# Minibinder designs against a DDE-type integrase/transposase/recombinase

The target is a DDE-type integrase/transposase/recombinase from Brachyspira pilosicoli.

Target sequence: MENTLKTLKKQEKKVQIDTKYAFFGEIRYYQITAVDLATRMTFRYLYNEKTPDNIIDFIHRMLDYFPFRVHCLQSDNGTEFTYRKHSFDTQHPLDIFCKKNYIKRVYSPVASPWYNGVVESTHNRDQKEFYDFCTQELTLEKANKKLQKYNHFWN

Starting binder sequence: EEEYLKSKISYLYEIASEIRKRLFKLILQGKTGSPEYQRLNRRIFRVRFERRKYQYRYLQLIKRKQ

Modelled complex:
């Protein structure tokens, strides 16, 4: 079929997600970060906890933020993202969400720390360029407003 | 042309934001398996699909100006 260009083999957009401790003075939050590997576009949001519900909320916000379809979501095997490497009887809500919405899940190999290198590098930059200057304790809402200005500037 | 695309994109973001707020309430209530959640989830994905079509057009327009 020589019309393969018309059916377009869309390169799957792979998005890496991970979390980072985020401090505003002495107050600790969790930043969830999504980085698109093809474009390096990044979305960040803060939460009090890394619950499965908060992960799903983050995914919805990320899908609203990115101007492209997310075909593939890569994470490590942490319990905030999946139960596949754990003895739980139930499937993680993120895995269920992705299956229902045709988003492929990819998991980092345990012994391959460079597999998440793009998001880790992003976290190092976030620390140096944003969090190192966050000495004032802020409520979650105010902290997120500040972080979203950083998201806009960076992208 | 450009203002039309901007207006359409902005409208679709607002719709998605309202749906996302409703979805989050259902998530907190443990109702992600409910028909209401499933209807809203299908709707927000459709809204995102439509938004991306206009965003692609807008980006192409901006690149031509360069």
């Amino acid at each position: 079929m020589e019309n393969t260009l018309k059916t377009l083999k869309k390169q799957e957009k792979k998005v890496q997600i991970d979390t980072k401790y985020a401090f505003f003075g002495e107050i600790r939050y969790y930043q969830i970060t999504a980085v698109d590997l093809a474009t390096r576009m990044t979305f960040r949001y803060l939460y009090n906890e890394k619950t499965p519900d908060n992960i799903i909320d983050f995914i919805h916000r990320m899908l609203d933020y990115f101007p492209f379809r997310v075909h593939c979501l890569q994470s490590d095997n942490g319990t905030e993202f999946t139960y596949r490497k754990h003895s739980f009887d139930t499937q993680h809500p993120l895995d269920i969400f992705c299956k229902k919405n045709y988003i492929k899940r990819v998991y980092s190999p345990v012994a391959s720390p460079w597999y998440n290198g793009v998001v880790e590098s992003t976290h190092n930059r976030d620390q140096k360029e944003f969090y190192d200057f966050c000495t004032q304790e802020l409520t979650l809402e105010k902290a997120n407003k500040k972080l979203q200005k950083y998201n806009h500037f960076w992208n | 042309e450009e203002e039309y695309l901007k207006s359409k994109i902005s409208y679709l973001y607002e719709i998605a934001s309202e749906i996302r707020k409703r979805l989050f309430k259902l998530i907190l209530q443990g109702k992600t398996g409910s028909p209401e959640y499933q209807r809203l989830n299908r709707r927000i994905f459709r809204v995102r699909f439509e938004r991306r079509k206009y965003q692609y057009r807008y980006l192409q327009l901006i690149k031509r100006k360069q």

All structures here were modeled, so every effect on binding is a prediction, not a measurement.

Design 1. Changing binder asparagine 41 to serine and arginine 48 to lysine, both in helix 2, was predicted to weaken binding greatly. Asn41 had hydrogen-bonded to target Asn101. Arg48 had hydrogen-bonded to target His60, lain against Leu63 and formed a salt bridge with Asp64. The variant could not be placed reliably. Lysine retains the charge but lacks arginine's branched hydrogen-bonding group, and serine is shorter than asparagine, so either could be responsible.

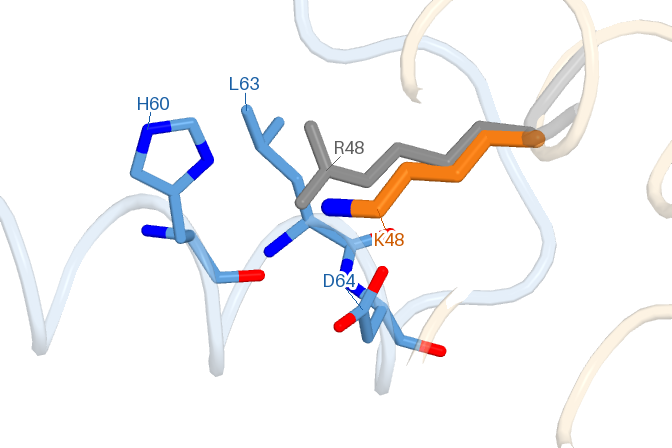
Arginine 48 to lysine, overlaid on the earlier pose near target His60, Leu63 and Asp64, with the old side chain gray, the new orange and target residues blue. Each close-up shows one of several predicted models, with close polar atoms joined by dashes; only those that persist from model to model count as bonds in the text.

Design 2. With arginine 48 to isoleucine and arginine 51 to isoleucine, the binder underperformed the start badly in silico. Arg51, also in helix 2, had hydrogen-bonded to the backbone of target Leu63, Asp64 and Phe66. Isoleucine side chains cannot replace either arginine's polar bonds, which may explain why no dependable complex emerged.

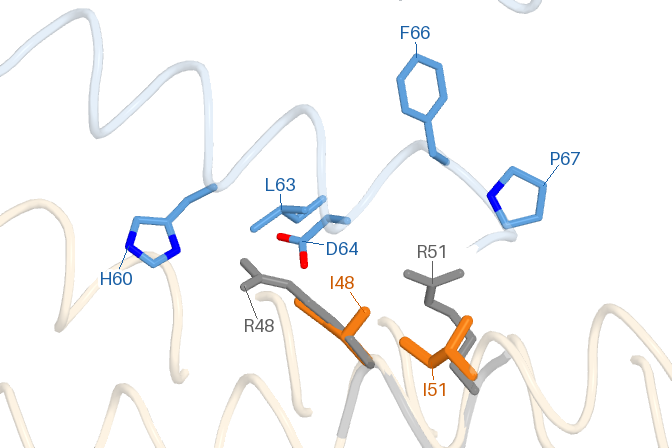
Arginines 48 and 51 to isoleucine, overlaid on the earlier pose near target His60, Leu63, Asp64 and Phe66.

Design 3. Phenylalanine 45 to arginine and arginine 48 to leucine were together predicted to weaken binding sharply. Phe45, in helix 2, had rested against target Leu63, Phe97 and Asn101. The pair put a charge beside largely nonpolar residues and removed the one facing Asp64, both plausible costs. The binder's placement was uncertain.

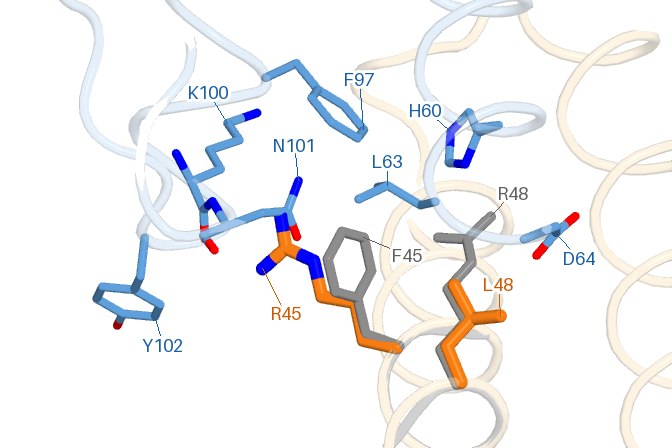
Phenylalanine 45 to arginine and arginine 48 to leucine, overlaid on the earlier pose near target Leu63, Asp64 and Phe97.

Design 4. Isoleucine 27 to tryptophan and threonine 32 to tyrosine outperformed the start by a wide margin in silico. In helix 1, Ile27 had touched target Asp53 and Ile56. Trp27 hydrogen-bonded to Asp53 and covered Ile56, Pro93, Ile96 and Phe97. In the loop, where Thr32 had made no lasting contact, Tyr32 lay against target Ile96 and Lys100, its backbone hydrogen-bonding to the latter. Binder Phe45 shifted to target Arg69, and binder Leu28 met Asp53. The rings probably helped by burying nonpolar surface, though neither was tested alone. This became the best design so far.

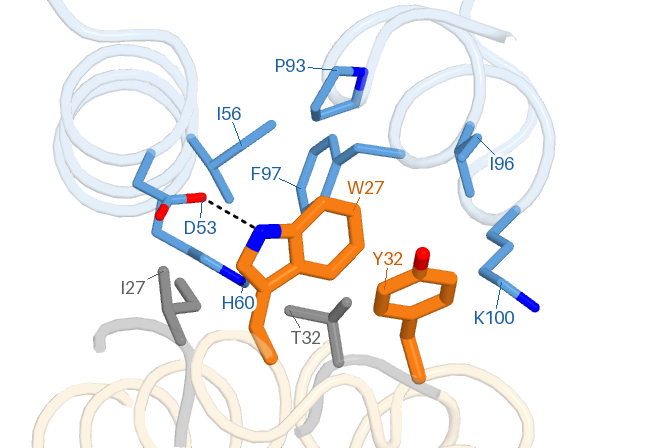
Isoleucine 27 to tryptophan and threonine 32 to tyrosine among target Asp53, Ile56, Ile96, Phe97 and Lys100.

Design 5. Serine 17 to asparagine, phenylalanine 24 to tyrosine and arginine 48 to threonine fell far below design 4 in silico. In helix 1, Ser17 had only grazed target Asp64, while Phe24 had covered Asp53, Ile56 and Asp57. No reliable arrangement was found. Threonine is probably too short for Arg48's contacts, although the added hydroxyl at 24 may also have mattered.

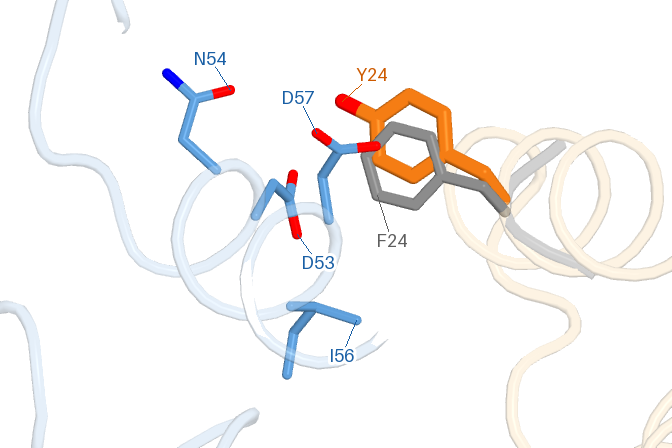
Phenylalanine 24 to tyrosine, overlaid on the earlier pose near target Asp53, Ile56 and Asp57.

Design 6. Glycine 33 to arginine, arginine 48 to phenylalanine and arginine 52 to isoleucine were predicted to bind far more weakly than design 4. Loop residue Gly33 had brushed target Lys100, where arginine might meet repulsion. Arg52, in helix 2, had hydrogen-bonded to the backbone of target Leu63, Phe66 and Phe68 and leaned on Pro67. The nonpolar replacements offered no side-chain donors, and the modeled complex was unreliable.

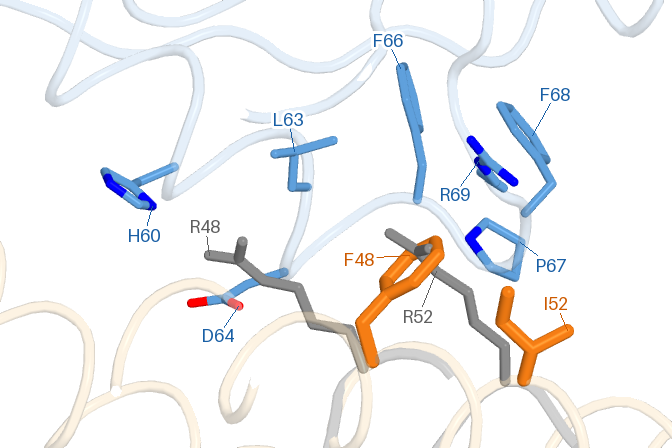
Arginine 48 to phenylalanine and arginine 52 to isoleucine, overlaid on the earlier pose near target His60, Asp64 and Phe68.

Design 7. Mutating phenylalanine 45 to asparagine and arginine 52 to proline greatly weakened predicted binding relative to design 4. Asn45 traded contact with target Arg69 for a hydrogen bond to Asn101. Pro52 kept only the contact with target Pro67, while binder Arg51 lost its bond to Leu63 and binder Gln55 left Pro67. Proline cannot donate hydrogen bonds and may also have distorted helix 2.

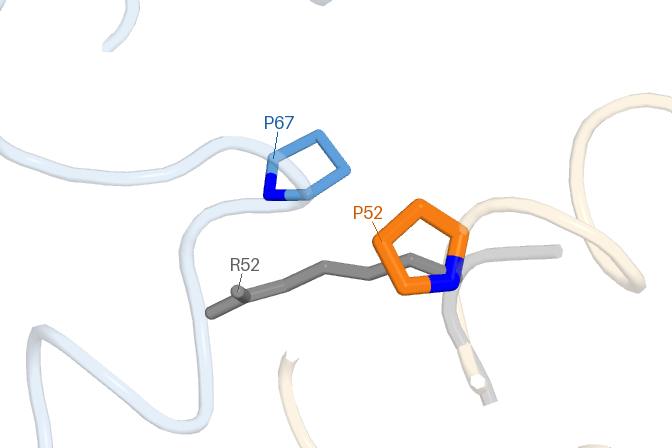
Arginine 52 to proline beside target Pro67, with the old binder overlaid on the new pose.

Design 8. Tryptophan 27 to leucine, tyrosine 32 to glycine and arginine 48 to asparagine heavily underperformed design 4 in silico. These mutations removed the rings covering target Ile96 and its neighbors, along with the charge facing Asp64. Any of these losses could explain the lack of a credible pose.

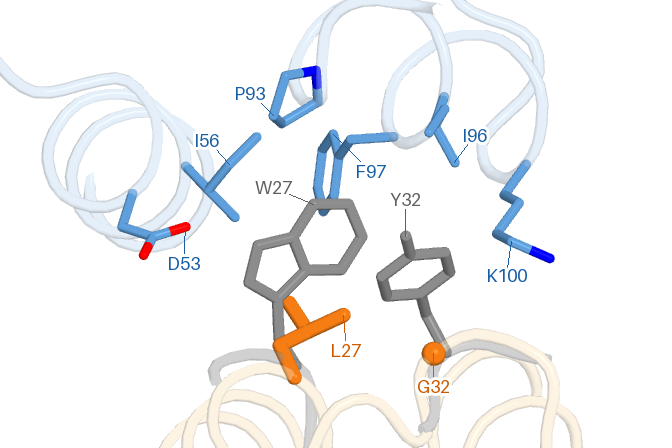
Tryptophan 27 to leucine and tyrosine 32 to glycine, overlaid on the earlier pose near target Ile56, Ile96 and Lys100.

Design 9. Phenylalanine 24 to methionine, tyrosine 56 to glutamine and leucine 59 to isoleucine were predicted to strengthen binding over design 4. Met24 kept target Ile56 and Asp57 but exchanged Asp53 for His60, perhaps through its flexibility. Late in helix 2, two previously unengaged positions reached target Pro67: Gln56 hydrogen-bonded to its backbone and Ile59 nestled against it. Binder Arg20 switched its salt bridge from Asp64 to Asp57, and binder Tyr13 met Asp64. The gain cannot be assigned to one mutation. All three carried forward into the new best design so far.

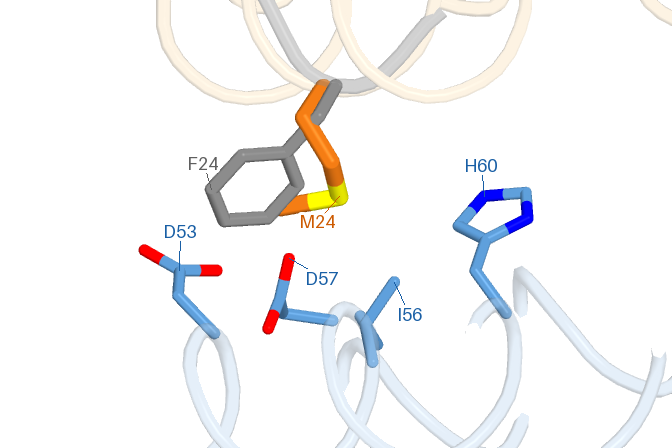
Phenylalanine 24 to methionine beside target Asp53, Ile56, Asp57 and His60.

Design 10. Glycine 33 to alanine, tyrosine 37 to leucine and arginine 52 to lysine markedly underperformed design 9 in silico. Gly33 and helix 2's Tyr37 had made only faint contacts near target Lys100, and their replacements made fewer. Lys52 lay along target Pro67, Phe68 and Arg69 and still bonded to Phe68's backbone, but not to Leu63 or Phe66. Binder Tyr32 stopped resting on Lys100, and Ile59 left Pro67. Charge alone seems insufficient at 52, though the other mutations may have contributed.

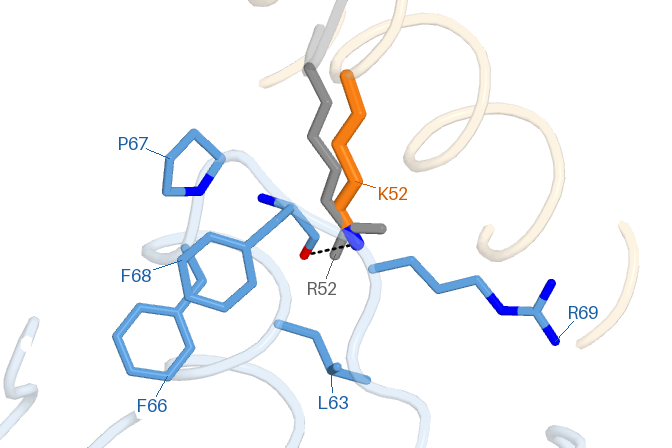
Arginine 52 to lysine beside target Leu63, Phe66, Pro67, Phe68 and Arg69.

Design 11. Asparagine 41 to glutamine and arginine 51 to glutamine were predicted to weaken binding relative to design 9. Gln41 bonded to target Lys100's backbone instead of Asn101. Gln51 merely skimmed Asp64, giving up arginine's backbone bonds, and neighboring Arg52 lost its bonds to Leu63 and Phe68. New contacts from binder Gln55 and Ile59 apparently did not compensate.

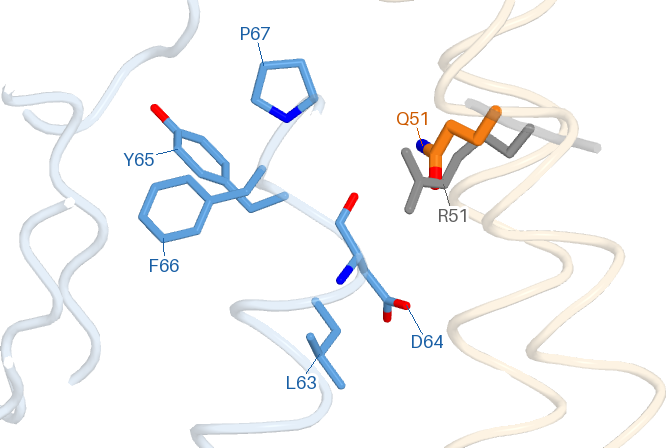
Arginine 51 to glutamine beside target Leu63, Asp64 and Phe66.

Design 12. Methionine 24 to isoleucine, tryptophan 27 to methionine and tyrosine 32 to glutamate left predicted binding far weaker than in design 9. The binder moved to another surface: Ile24 met target Phe130, Tyr150 and Phe153, Met27 met Lys146 and Lys149, and Glu32 formed a salt bridge with Lys149. Losing both rings may have loosened its hold on the original site.

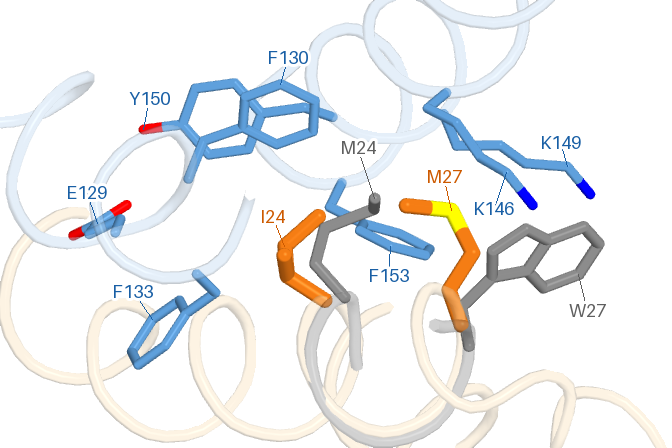
Methionine 24 to isoleucine and tryptophan 27 to methionine near target Phe130, Lys149 and Phe153, with the old binder overlaid on the new pose.

Design 13. With alanine 16 to phenylalanine and arginine 52 to leucine, the binder trailed design 9 badly in silico. Ala16, in helix 1, had lightly touched target Asp64. A ring there might crowd the interface, while leucine cannot supply Arg52's backbone bonds. The predicted placement was too uncertain to distinguish these explanations.

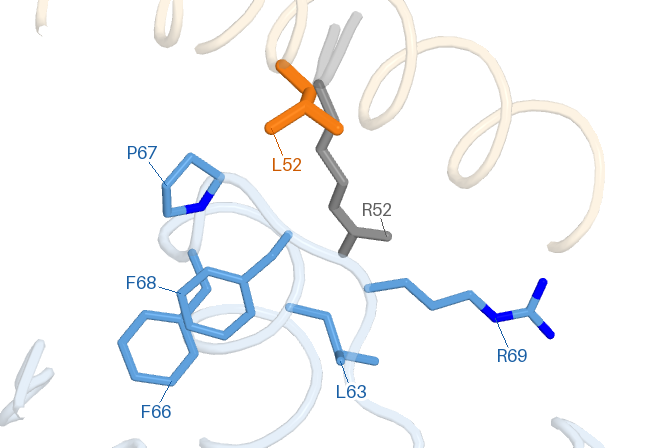
Arginine 52 to leucine near target Leu63, Phe66, Pro67 and Phe68.

Design 14. Arginine 20 to glutamine, tryptophan 27 to phenylalanine and tyrosine 37 to phenylalanine were predicted to weaken binding severely against design 9. Arg20, in helix 1, had paired with target Asp57 and lain along His60 and the like-charged Arg61. Glutamine cannot form that salt bridge, and Phe27 lacks the ring nitrogen that bonded to Asp53. Either loss seems likelier to matter than the hydroxyl of peripheral Tyr37, but no trustworthy complex emerged.

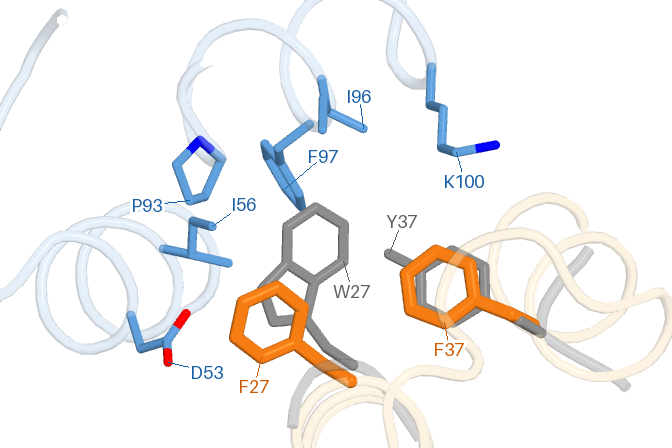
Tryptophan 27 and tyrosine 37 to phenylalanine, overlaid on the earlier pose near target Asp53, Phe97 and Lys100.

Design 15. Arginine 20 to methionine, leucine 23 to arginine and asparagine 41 to aspartate underperformed design 9 by far in silico. Leu23, in helix 1, had just reached target His60. Arginine there apparently did not offset removing the Asp57 salt bridge and placing a negative charge opposite Asn101. Without a reliable pose, the cause remained unclear.

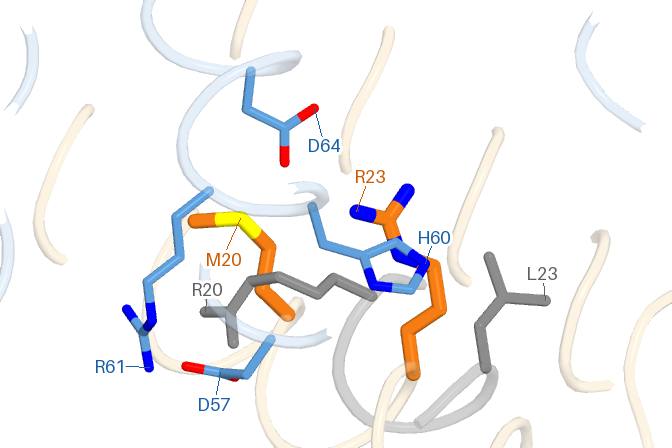
Arginine 20 to methionine and leucine 23 to arginine near target Asp57, His60 and Arg61.

Design 16. Arginine 48 to alanine, arginine 51 to lysine and glutamine 55 to serine were predicted to bind much more weakly than design 9. The mutations shortened helix 2 side chains that had reached target His60, Asp64 and Pro67. Losing that reach and both arginine head groups probably explains the failure to dock convincingly.

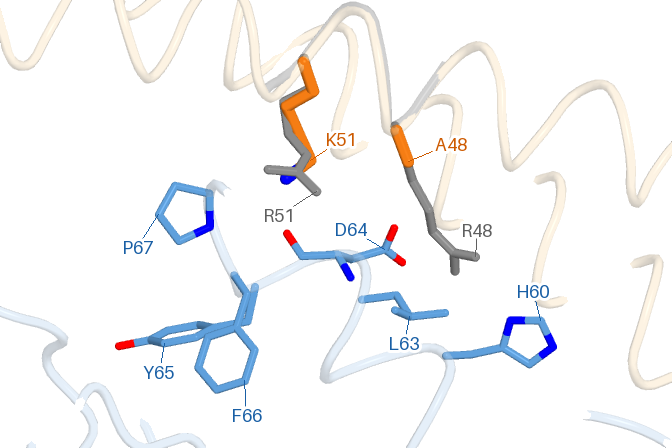
Arginine 48 to alanine and arginine 51 to lysine, overlaid on the earlier pose near target His60, Asp64 and Phe66.

Design 17. Tyrosine 32 to proline, arginine 51 to glutamine and glutamine 56 to arginine underperformed design 9 in silico. Pro32 held target Lys100 but lost Ile96, and Arg56 preserved the bond to Pro67's backbone. As in design 11, Gln51 gave up the backbone bonds and Arg52 lost its bond to Leu63, suggesting that Arg51 helps position its neighbor.

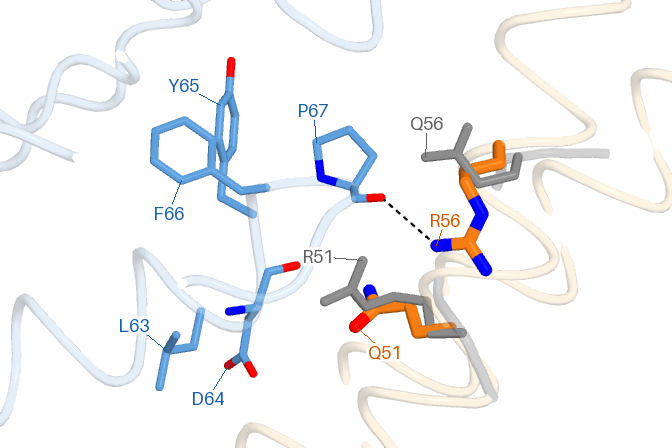
Arginine 51 to glutamine and glutamine 56 to arginine near target Leu63, Asp64, Phe66 and Pro67.

Design 9 was best overall, far outperforming the start in silico with a confidently modeled interface. It combined Met24, Trp27, Tyr32, Gln56 and Ile59.

Final binder sequence: EEEYLKSKISYLYEIASEIRKRLMKLWLQGKYGSPEYQRLNRRIFRVRFERRKYQQRYIQLIKRKQ

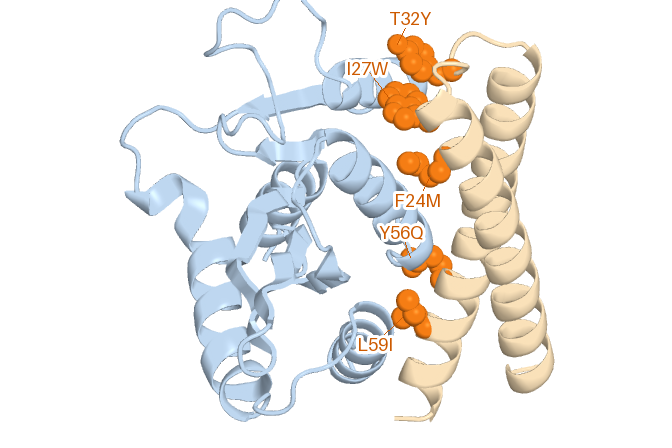
The final complex, with the target pale blue, the binder pale orange and side chains differing from the start as orange spheres.

The predictions favor arginines at binder positions 48, 51 and 52, donating hydrogen bonds to target His60 and the backbone from Leu63 to Phe68, with Arg48 also pairing with Asp64. They favor large aromatics, Trp27 and Tyr32, over the patch around target Ile96, and flexible Met24 against Ile56 and His60. Binder Arg20 supplies a charge for Asp57, Asn41 an amide for Asn101, and Gln56 and Ile59 a donor and a nonpolar contact for Pro67. The models argue against replacing those helix 2 arginines, even with lysine, shrinking the aromatics, neutralizing Arg20 or putting proline in helix 2. Because mutations always came in groups, each single-position preference remains an inference.